The target is bacterial serine acetyltransferase.

Target sequence: MTSRKVGESFLFDVREDMRLILSYEGRSMDAKNILWAILACDAYMLLFTFRLRMLCKKYRIPFLNRLLRMFQTVFYAIELGNGIHLDHGVYFVHTLGTVVGGDARIGEGCVFFGNNTIGAARFQGSPVLERHVVIGAGVRVIGKINIGEESYLGANAVVVDDIPADWSTPPSFTASLGIP

Starting antibody Fv, numbered sequentially along each chain: VH: EVQLQESGPSLVKPSQTLSLTCSVTGDSIAYRKWSWIRKFPGNKLEYMGYINLLGSTFYHPSLKSRISITRDTSKNQYYLQLNSVTTEDTATYYCASYSFAVWGAGTTVTVSS VL: DIVLTQSPATLSVTPGDSVSLSCRASQSVGSYFHWYQQKSHESPRLLIKYATTLLSGIPSRFSGSGSGTDFTLSINSVETEDFGMYFCQQIYSPPPTFGGGTKLEIK

This is the structural model for those sequences.
């Protein structure tokens, strides 16, 4: 079973997101840590606002969706597109300078170190990141490609081709397809 | 291909500190989470803790007062330190990737006087 | 801590038989659940992750099923290299915990 059940229940989604993000920090789901997540964890609150945006999209409340998107851009310096899919517990360690666009799909527990671009190539579709991919600072993932589970993308890598599971790219890696 | 290998003493006296090294080849330890697990006589497995790519650690609550997991990215090694050991700490100690897809061969440590 | 109870403790079979190993969690773990094989003098080997996903290189005769509290590892037509210990593990709530194991042995 996968986390592809995102969107079926708002309460389940936000609870599962909290469990996974707290687990990444080595924290159990107790009252103290729940309060910490709400009051002190930007990564969790960013994800919570994204879940609210998807709820607004589901119930056709475009004004609130737009306000929440503007809130995210102003307070977290991040752009999460309307067509993207975030599975549970996607962890934006550093939010600044990240854009996730198109219809990109981000697997459970993926970790973003900031200043990332995940987006479609023209006419080719958007990336799919399997669970627990680590996206180093400055990484660009572009096109209709699959990034395998547990892969690490080294800082400033430009990834335009599939990456197998359990793979590590070096820093400043550029994929073999050579798309400028 | 990622490979892990534990090293350290096979015999430790009670009240001393157990120190183990996990040497990793085929991947950089700086960019993943790494775990320590132990197997007691009688086939009981216990997860001891991890160190993540930010240097943050998680420790099993029963061990939290005596365990330390650290790393040295320049040597591509991470370490287990267990203070104040007793005979109940006799086990085979494994290092493993956090995904549990790759395990070291294990090292048996006996705690006795 | 989430307790995992494996049954049976020992399973004696003839090569060619099909078997199922059971693991039950003390509370729901969803699909955050793994299966391992450990042969004598070897380290554990991850067979199945997230209850049903077979790792690369594991023979297709292995399969996993279940979610929540009840999980099953199935081996279709057991081969001689399959004998050994099998462990279940939950990764839902820290600390991760393991079952007590099932020994698969030749009849």
């Amino acid at each position: 079973m996968t986390s592809r059940k995102v969107g079926e229940s708002f309460l389940f989604d936000v609870r599962e997101d909290m469990r996974l993000i707290l687990s990444y920090e080595g924290r159990s789901m107790d009252a103290k840590n729940i309060l910490w997540a709400i009051l002190a964890c930007d990564a969790y609150m960013l994800l919570f606002t994204f879940r609210l945006r998807m709820l607004c999209k589901k119930y056709r409340i475009p004004f609130l969706n737009r306000l929440l998107r503007m809130f995210q851009t102003v307070f977290y310096a991040i752009e999460l597109g309307n067509g993207i899919h975030l599975d549970h517990g996607v962890y934006f360690v550093h939010t600044l300078g990240t854009v996730v666009g198109g219809d990109a799909r981000i697997g459970e527990g993926c970790v973003f170190f900031g200043n990332n671009t995940i987006g479609a190539a023209r006419f080719q579709g958007s990336p799919v990141l399997e669970r627990h991919v680590v996206i180093g600072a400055g990484v660009r993932v572009i096109g209709k490609i699959n990034i395998g589970e547990e892969s690490y993308l080294g800082a400033n890598a430009v990834v335009v081709d599939d990456i197998p599971a359990d793979w590590s790219t070096p820093p400043s890696f550029t994929a073999s397809l050579g798309i400028p | 291909e990622v490979q892990l290998q534990e090293s350290g003493p096979s015999l430790v006296k009670p009240s001393q500190t157990l120190s183990l090294t996990c040497s990793v080849t085929g991947d950089s330890i700086a960019y993943r989470k790494w775990s320590w697990i132990r197997k007691f006589p009688g086939n009981k497995l216990e997860y001891m803790g991890y160190i993540n790519l930010l240097g943050s650690t998680f420790y099993h609550p029963s061990l939290k007062s005596r365990i330390s997991i650290t790393r040295d990215t320049s040597k591509n090694q991470y370490y287990l330190q267990l203070n104040s050991v007793t005979t109940e700490d006799t086990a085979t100690y494994y290092c493993a990737s956090y995904s549990f897809a790759v395990w070291g061969a294990g090292t048996t440590v006996t705690v006795s006087s | 801590d989430i307790v995992l109870t494996q049954s049976p403790a020992t399973l004696s079979v003839t090569p060619g038989d099909s078997v199922s190993l059971s693991c039950r969690a003390s509370q729901s773990v969803g699909s955050y659940f793994h299966w391992y094989q450990q042969k004598s003098h070897e380290s554990p080997r991850l067979l199945i992750k997230y209850a049903t996903t077979l790792l690369s290189g594991i023979p297709s005769r292995f399969s996993g099923s279940g979610s929540g509290t009840d999980f099953t590892l199935s081996i279709n037509s057991v081969e001689t290299e399959d004998f050994g210990m099998y462990f279940c593990q939950q990764i839902y709530s820290p600390p991760p915990t393991f079952g007590g194991g099932t020994k698969l042995e030749i009849k």

All structures and binding changes here are computed predictions, not measurements.

## Mutant 1

Light-chain P94K puts a flexible, charged residue into CDR-L3. The starting design, our baseline, has no reliable pose, so Pro94 has no assignable contacts. The prediction places P94K below the baseline. The mutant has no dependable pose either, leaving the loss unexplained.

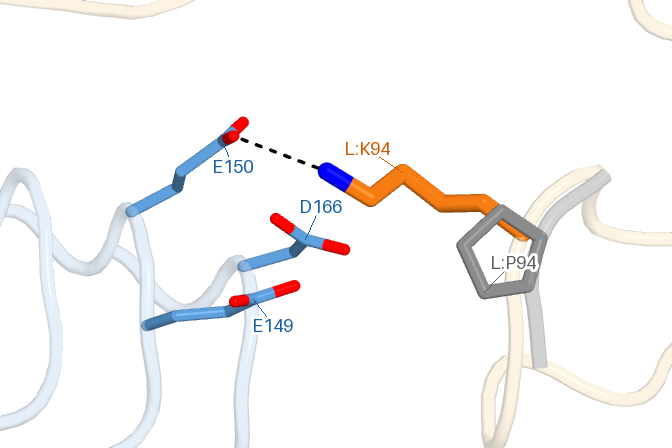
Light-chain P94K near target Glu149, Glu150 and Asp166, with the old binder laid onto the new pose (old side chain gray, new orange, target blue). These views use one predicted model apiece and draw its polar contacts as dashes; the text counts only contacts that most of the models share.

## Mutant 2

Light-chain Y32W enlarges a CDR-L1 ring, while light-chain Y50G removes one from CDR-L2. Neither tyrosine has known partners. The pair is likely a setback. Placement stays uncertain, and the two effects cannot be separated.

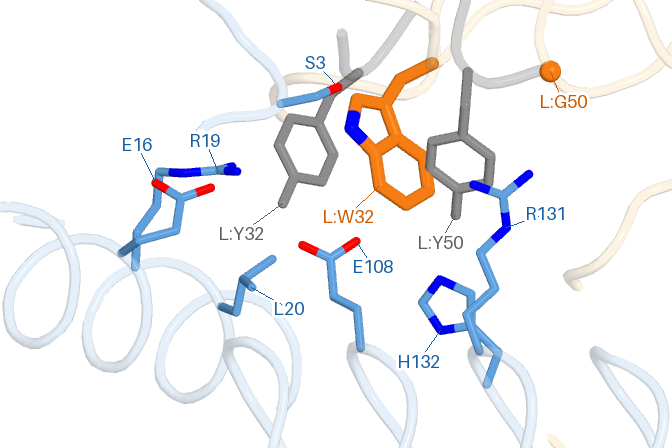
Light-chain Y32W and Y50G near target Glu16, Arg19, Glu108 and Arg131.

## Mutant 3

Heavy-chain Y31G and light-chain Y32N strip a ring from each chain's first CDR, again with no contacts to go on. Binding is expected to decrease, and there is still no trustworthy interface to interpret.

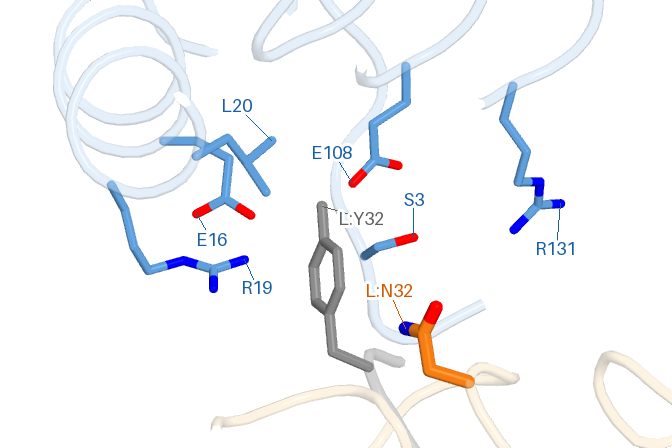
Light-chain Y32N near target Glu16, Arg19 and Glu108.

## Mutant 4

Light-chain Y50F drops a hydroxyl, and light-chain I91L moves a branch point in CDR-L3, both at positions without defined contacts. The modelled mutant falls below the baseline. These conservative changes leave the pose unresolved.

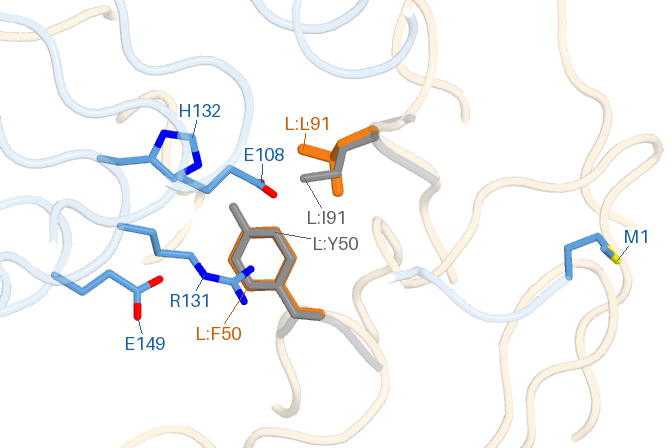
Light-chain Y50F and I91L near target Arg131, His132 and Glu149.

## Mutant 5

Light-chain Y32W now comes alone, with Tyr32's partners still unknown. It is likely a step backward. Tryptophan therefore appears unfavorable even without Y50G, though no firm pose shows why.

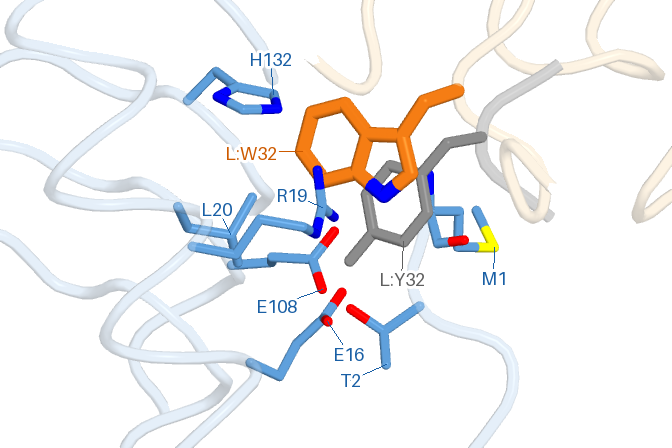
Light-chain Y32W near target Glu16, Arg19 and Glu108.

## Mutant 6

Heavy-chain Y98Q exchanges a CDR-H3 tyrosine, also without assignable contacts, for a slimmer amide. Binding is expected to increase greatly, and this becomes the baseline.

We now have a credible pose, in which heavy-chain Gln98 hydrogen-bonds to target Glu150. The flexible amide probably reaches that carboxylate where the ring fits poorly. This single change earns the credit, although the gain may reflect the whole interface settling.

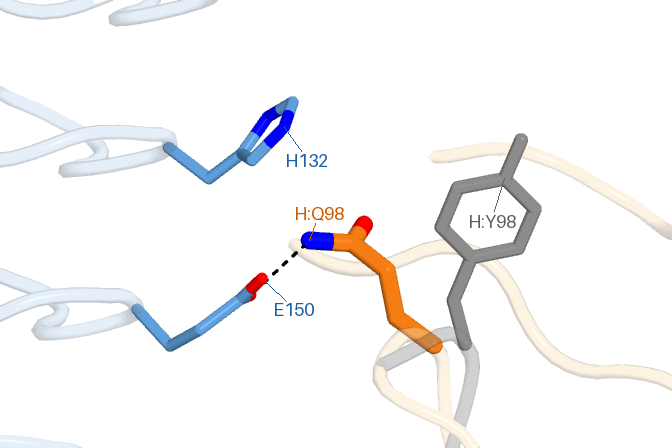
Heavy-chain Y98Q with target His132 and Glu150.

## Mutant 7

Heavy-chain S99D comes with light-chain Y32V. Ser99 rests against target Glu150, while Tyr32 contacts target Thr2 and Glu108 and hydrogen-bonds to Arg19 and Glu108. The prediction puts the pair far below the baseline.

The reliable pose is lost. Aspartate may repel target Glu150, and valine cannot supply tyrosine's hydrogen bonds, so either could be responsible.

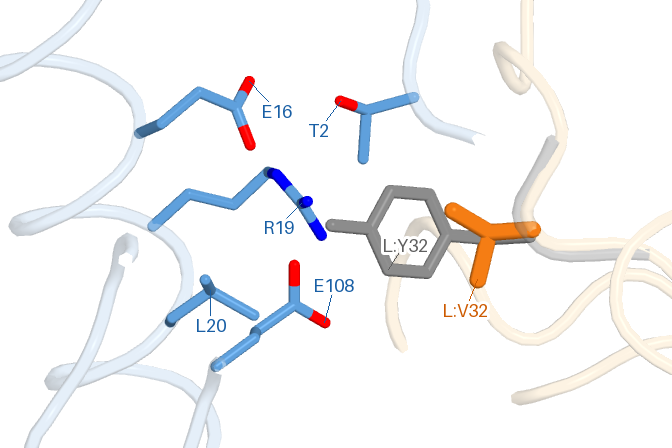
Light-chain Y32V, laid onto the earlier design's pose, near target Thr2, Arg19 and Glu108.

## Mutant 8

Heavy-chain S28N and light-chain G30L alter two first-CDR residues that make no consistent target contact. Together they are likely an improvement, and both join the baseline.

Light-chain Leu30 now packs against target Phe12, while heavy-chain Asn28 still has no regular partner. Elsewhere, heavy-chain Leu54 picks up target Tyr24, and heavy-chain Ser99 leaves target Glu150. Covering a nonpolar ring with leucine is the plausible source of the gain, but that change is not tested alone.

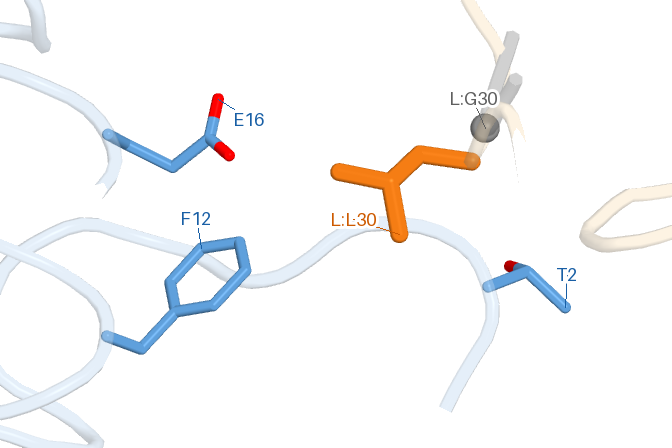
Light-chain G30L with target Thr2, Phe12 and Glu16.

## Mutant 9

Heavy-chain S56P changes a CDR-H2 serine that grazes target Glu25, and light-chain S31N a CDR-L1 serine that brushes target Thr2. Binding is expected to increase, and both are carried forward.

Heavy-chain Pro56 sits against target Glu25, whereas light-chain Asn31 only skims target Ser3. Heavy-chain Leu54 gains target Tyr91 and Val93, and the bond from light-chain Tyr32 to target Arg19, which varies between models, reappears. Proline may stiffen CDR-H2 in a shape that seats Leu54 better, though the asparagine could contribute.

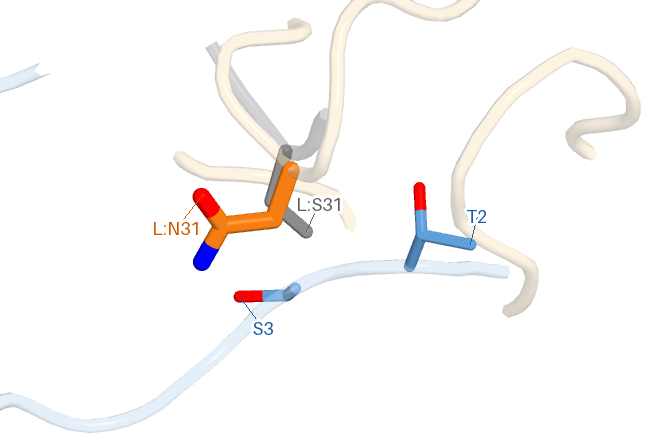
Light-chain S31N with target Thr2 and Ser3.

## Mutant 10

Heavy-chain Y31K is paired with heavy-chain L54I. Tyr31 lies against target Tyr152 and Ser168, and Leu54 against target Tyr91, Val93 and Phe113. The modelled mutant lands well below the baseline.

Lys31 keeps only target Tyr152. Ile54 retains target Phe113 but trades Tyr91 and Val93 for Tyr24, and light-chain Tyr92 stops packing on target Glu16. Isoleucine branches closer to the backbone, which may fit this hydrophobic patch less well, and lysine lacks a broad ring face.

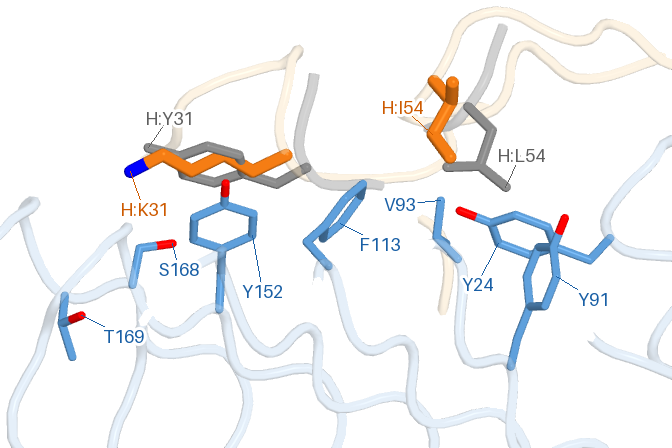
Heavy-chain L54I and Y31K with target Tyr24, Tyr91, Val93, Phe113, Tyr152 and Ser168.

## Mutant 11

Heavy-chain Y31P replaces the ring on target Tyr152 and Ser168, and light-chain Y50V the ring on target Arg131. This is likely a setback.

Heavy-chain Pro31 holds target Tyr152 alone, and light-chain Val50 scarcely reaches target Arg131. Light-chain Tyr92 loses its packing and hydrogen bond with target Glu16, which bonds to light-chain Tyr32 instead. Both replacements probably cover too little surface.

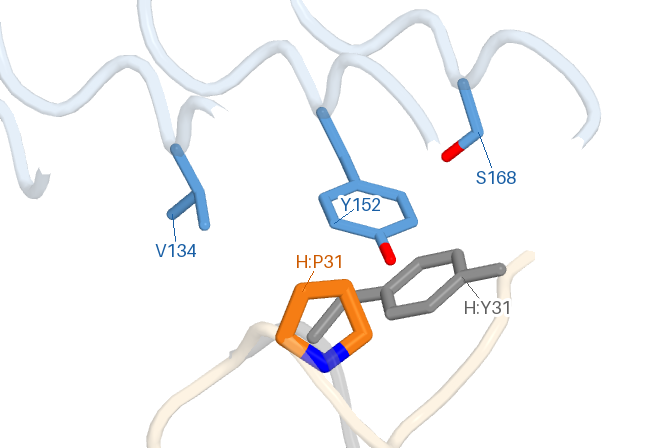
Heavy-chain Y31P with target Val134, Tyr152 and Ser168.

## Mutant 12

Heavy-chain L54I returns alongside light-chain Y50W. Leu54 contacts target Tyr91, Val93 and Phe113, and Tyr50 contacts target Arg131. Binding is expected to weaken.

Light-chain Trp50 keeps target Arg131 and adds His132, but heavy-chain Ile54 again gives up target Tyr91 and Val93 for Tyr24. That repeated shift casts suspicion on isoleucine without clearing tryptophan.

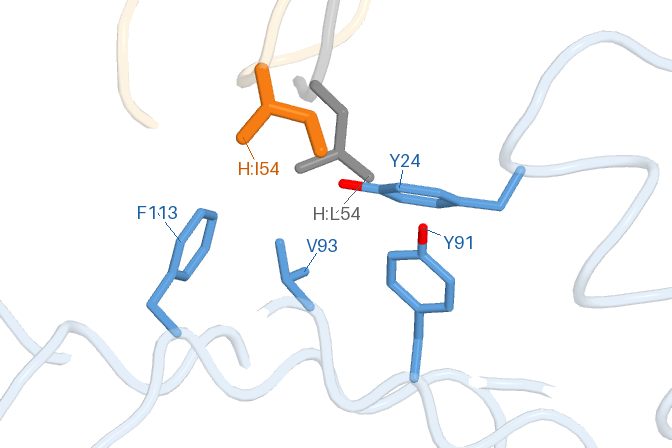
Heavy-chain L54I with target Tyr24, Tyr91, Val93 and Phe113.

## Mutant 13

Heavy-chain L54N makes the residue on target Tyr91, Val93 and Phe113 polar. Light-chain Y32T shortens the one bonded to target Arg19 and Glu108. The prediction places this mutant far below the baseline.

Heavy-chain Asn54 only grazes target Tyr24 and Phe113, and light-chain Thr32 just brushes target Arg19. Heavy-chain Leu53 loses target Tyr24, and light-chain Tyr92 loses target Glu16, against one new hydrogen bond from light-chain Tyr50 to target His132. Presumably the amide suits a greasy patch poorly, and threonine's hydroxyl falls short.

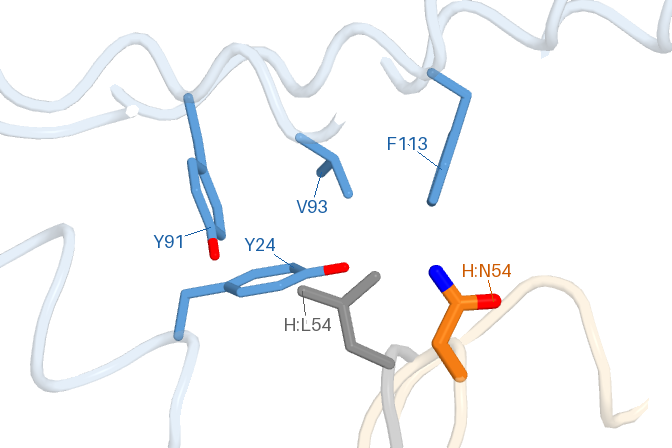
Heavy-chain L54N with target Tyr24, Tyr91, Val93 and Phe113.

## Mutant 14

Heavy-chain Y31M and light-chain Y50H revisit the tyrosines lying, respectively, on target Tyr152 and Ser168 and on target Arg131. The combination is likely a loss.

Light-chain His50 keeps its packing on target Arg131 and adds a hydrogen bond. Heavy-chain Met31, like lysine and proline, misses target Ser168. Tyrosine's ability to span both partners may matter, although position 31 is never changed alone.

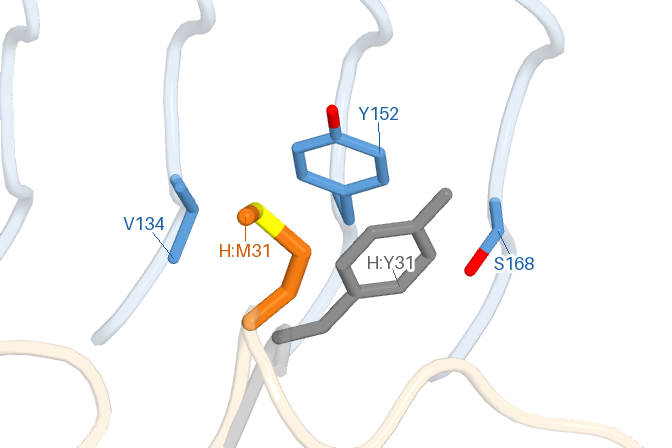
Heavy-chain Y31M with target Val134, Tyr152 and Ser168.

## Mutant 15

Heavy-chain L53F enlarges a CDR-H2 residue nestled against target Tyr24, Phe113 and Val134. Light-chain Y32K replaces the tyrosine bonded to target Arg19 and Glu108. Binding is expected to drop sharply.

Heavy-chain Phe53 leaves target Val134 and spreads onto Tyr91, Val93 and Val111. Light-chain Lys32 forms a salt bridge with target Glu108 but brings positive charge close to Arg19. Heavy-chain Pro56 loses target Glu25, and light-chain Tyr92 its packing on target Glu16. Repulsion, a loop displaced by the larger ring, or both may outweigh the new contacts.

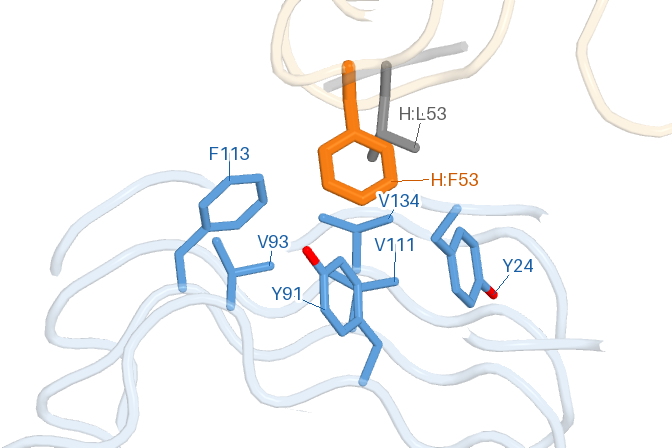
Heavy-chain L53F with target Tyr24, Tyr91, Val93, Val111, Phe113 and Val134.

## The final design

The best design is mutant 9, carrying heavy-chain S28N, S56P and Y98Q and light-chain G30L and S31N. It has a confidently modelled interface and is predicted to bind far better than the start.

Final sequence: VH: EVQLQESGPSLVKPSQTLSLTCSVTGDNIAYRKWSWIRKFPGNKLEYMGYINLLGPTFYHPSLKSRISITRDTSKNQYYLQLNSVTTEDTATYYCASQSFAVWGAGTTVTVSS VL: DIVLTQSPATLSVTPGDSVSLSCRASQSVLNYFHWYQQKSHESPRLLIKYATTLLSGIPSRFSGSGSGTDFTLSINSVETEDFGMYFCQQIYSPPPTFGGGTKLEIK

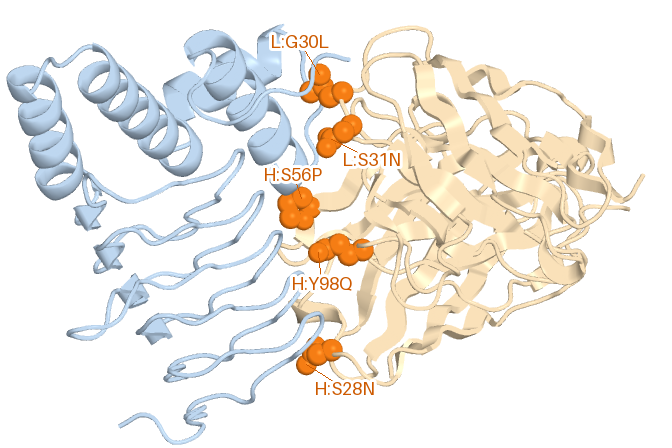
The final complex, with the target pale blue, the binder pale orange and side chains that differ from the start as orange spheres.

On the heavy chain, the predictions most clearly favor glutamine over tyrosine at 98, hydrogen-bonding to target Glu150. They also favor leucines at 53 and 54 on the hydrophobic patch of target Tyr24, Tyr91, Val93, Phe113 and Val134, proline at 56 against target Glu25, and tyrosine at 31 across target Tyr152 and Ser168. Heavy-chain Arg32, Tyr50 and Asn52, all untested, bond to the target backbone at Glu150, Ser23 and Tyr24, respectively.

On the light chain, they favor leucine at 30 against target Thr2 and Phe12, tyrosine at 50 on target Arg131, and tyrosine at 32, whose neutral side chain can bond to both target Arg19 and Glu108. Light-chain Tyr92 engages target Arg15, Glu16 and Arg19, and light-chain Lys49 pairs with target Glu149, though neither is varied.

The predictions argue against replacing the tested contact tyrosines, reshaping the CDR-H2 leucines or making them polar, and placing like charges beside target Arg19 or Glu150. Most of that evidence comes from paired changes, so these individual preferences remain inferences.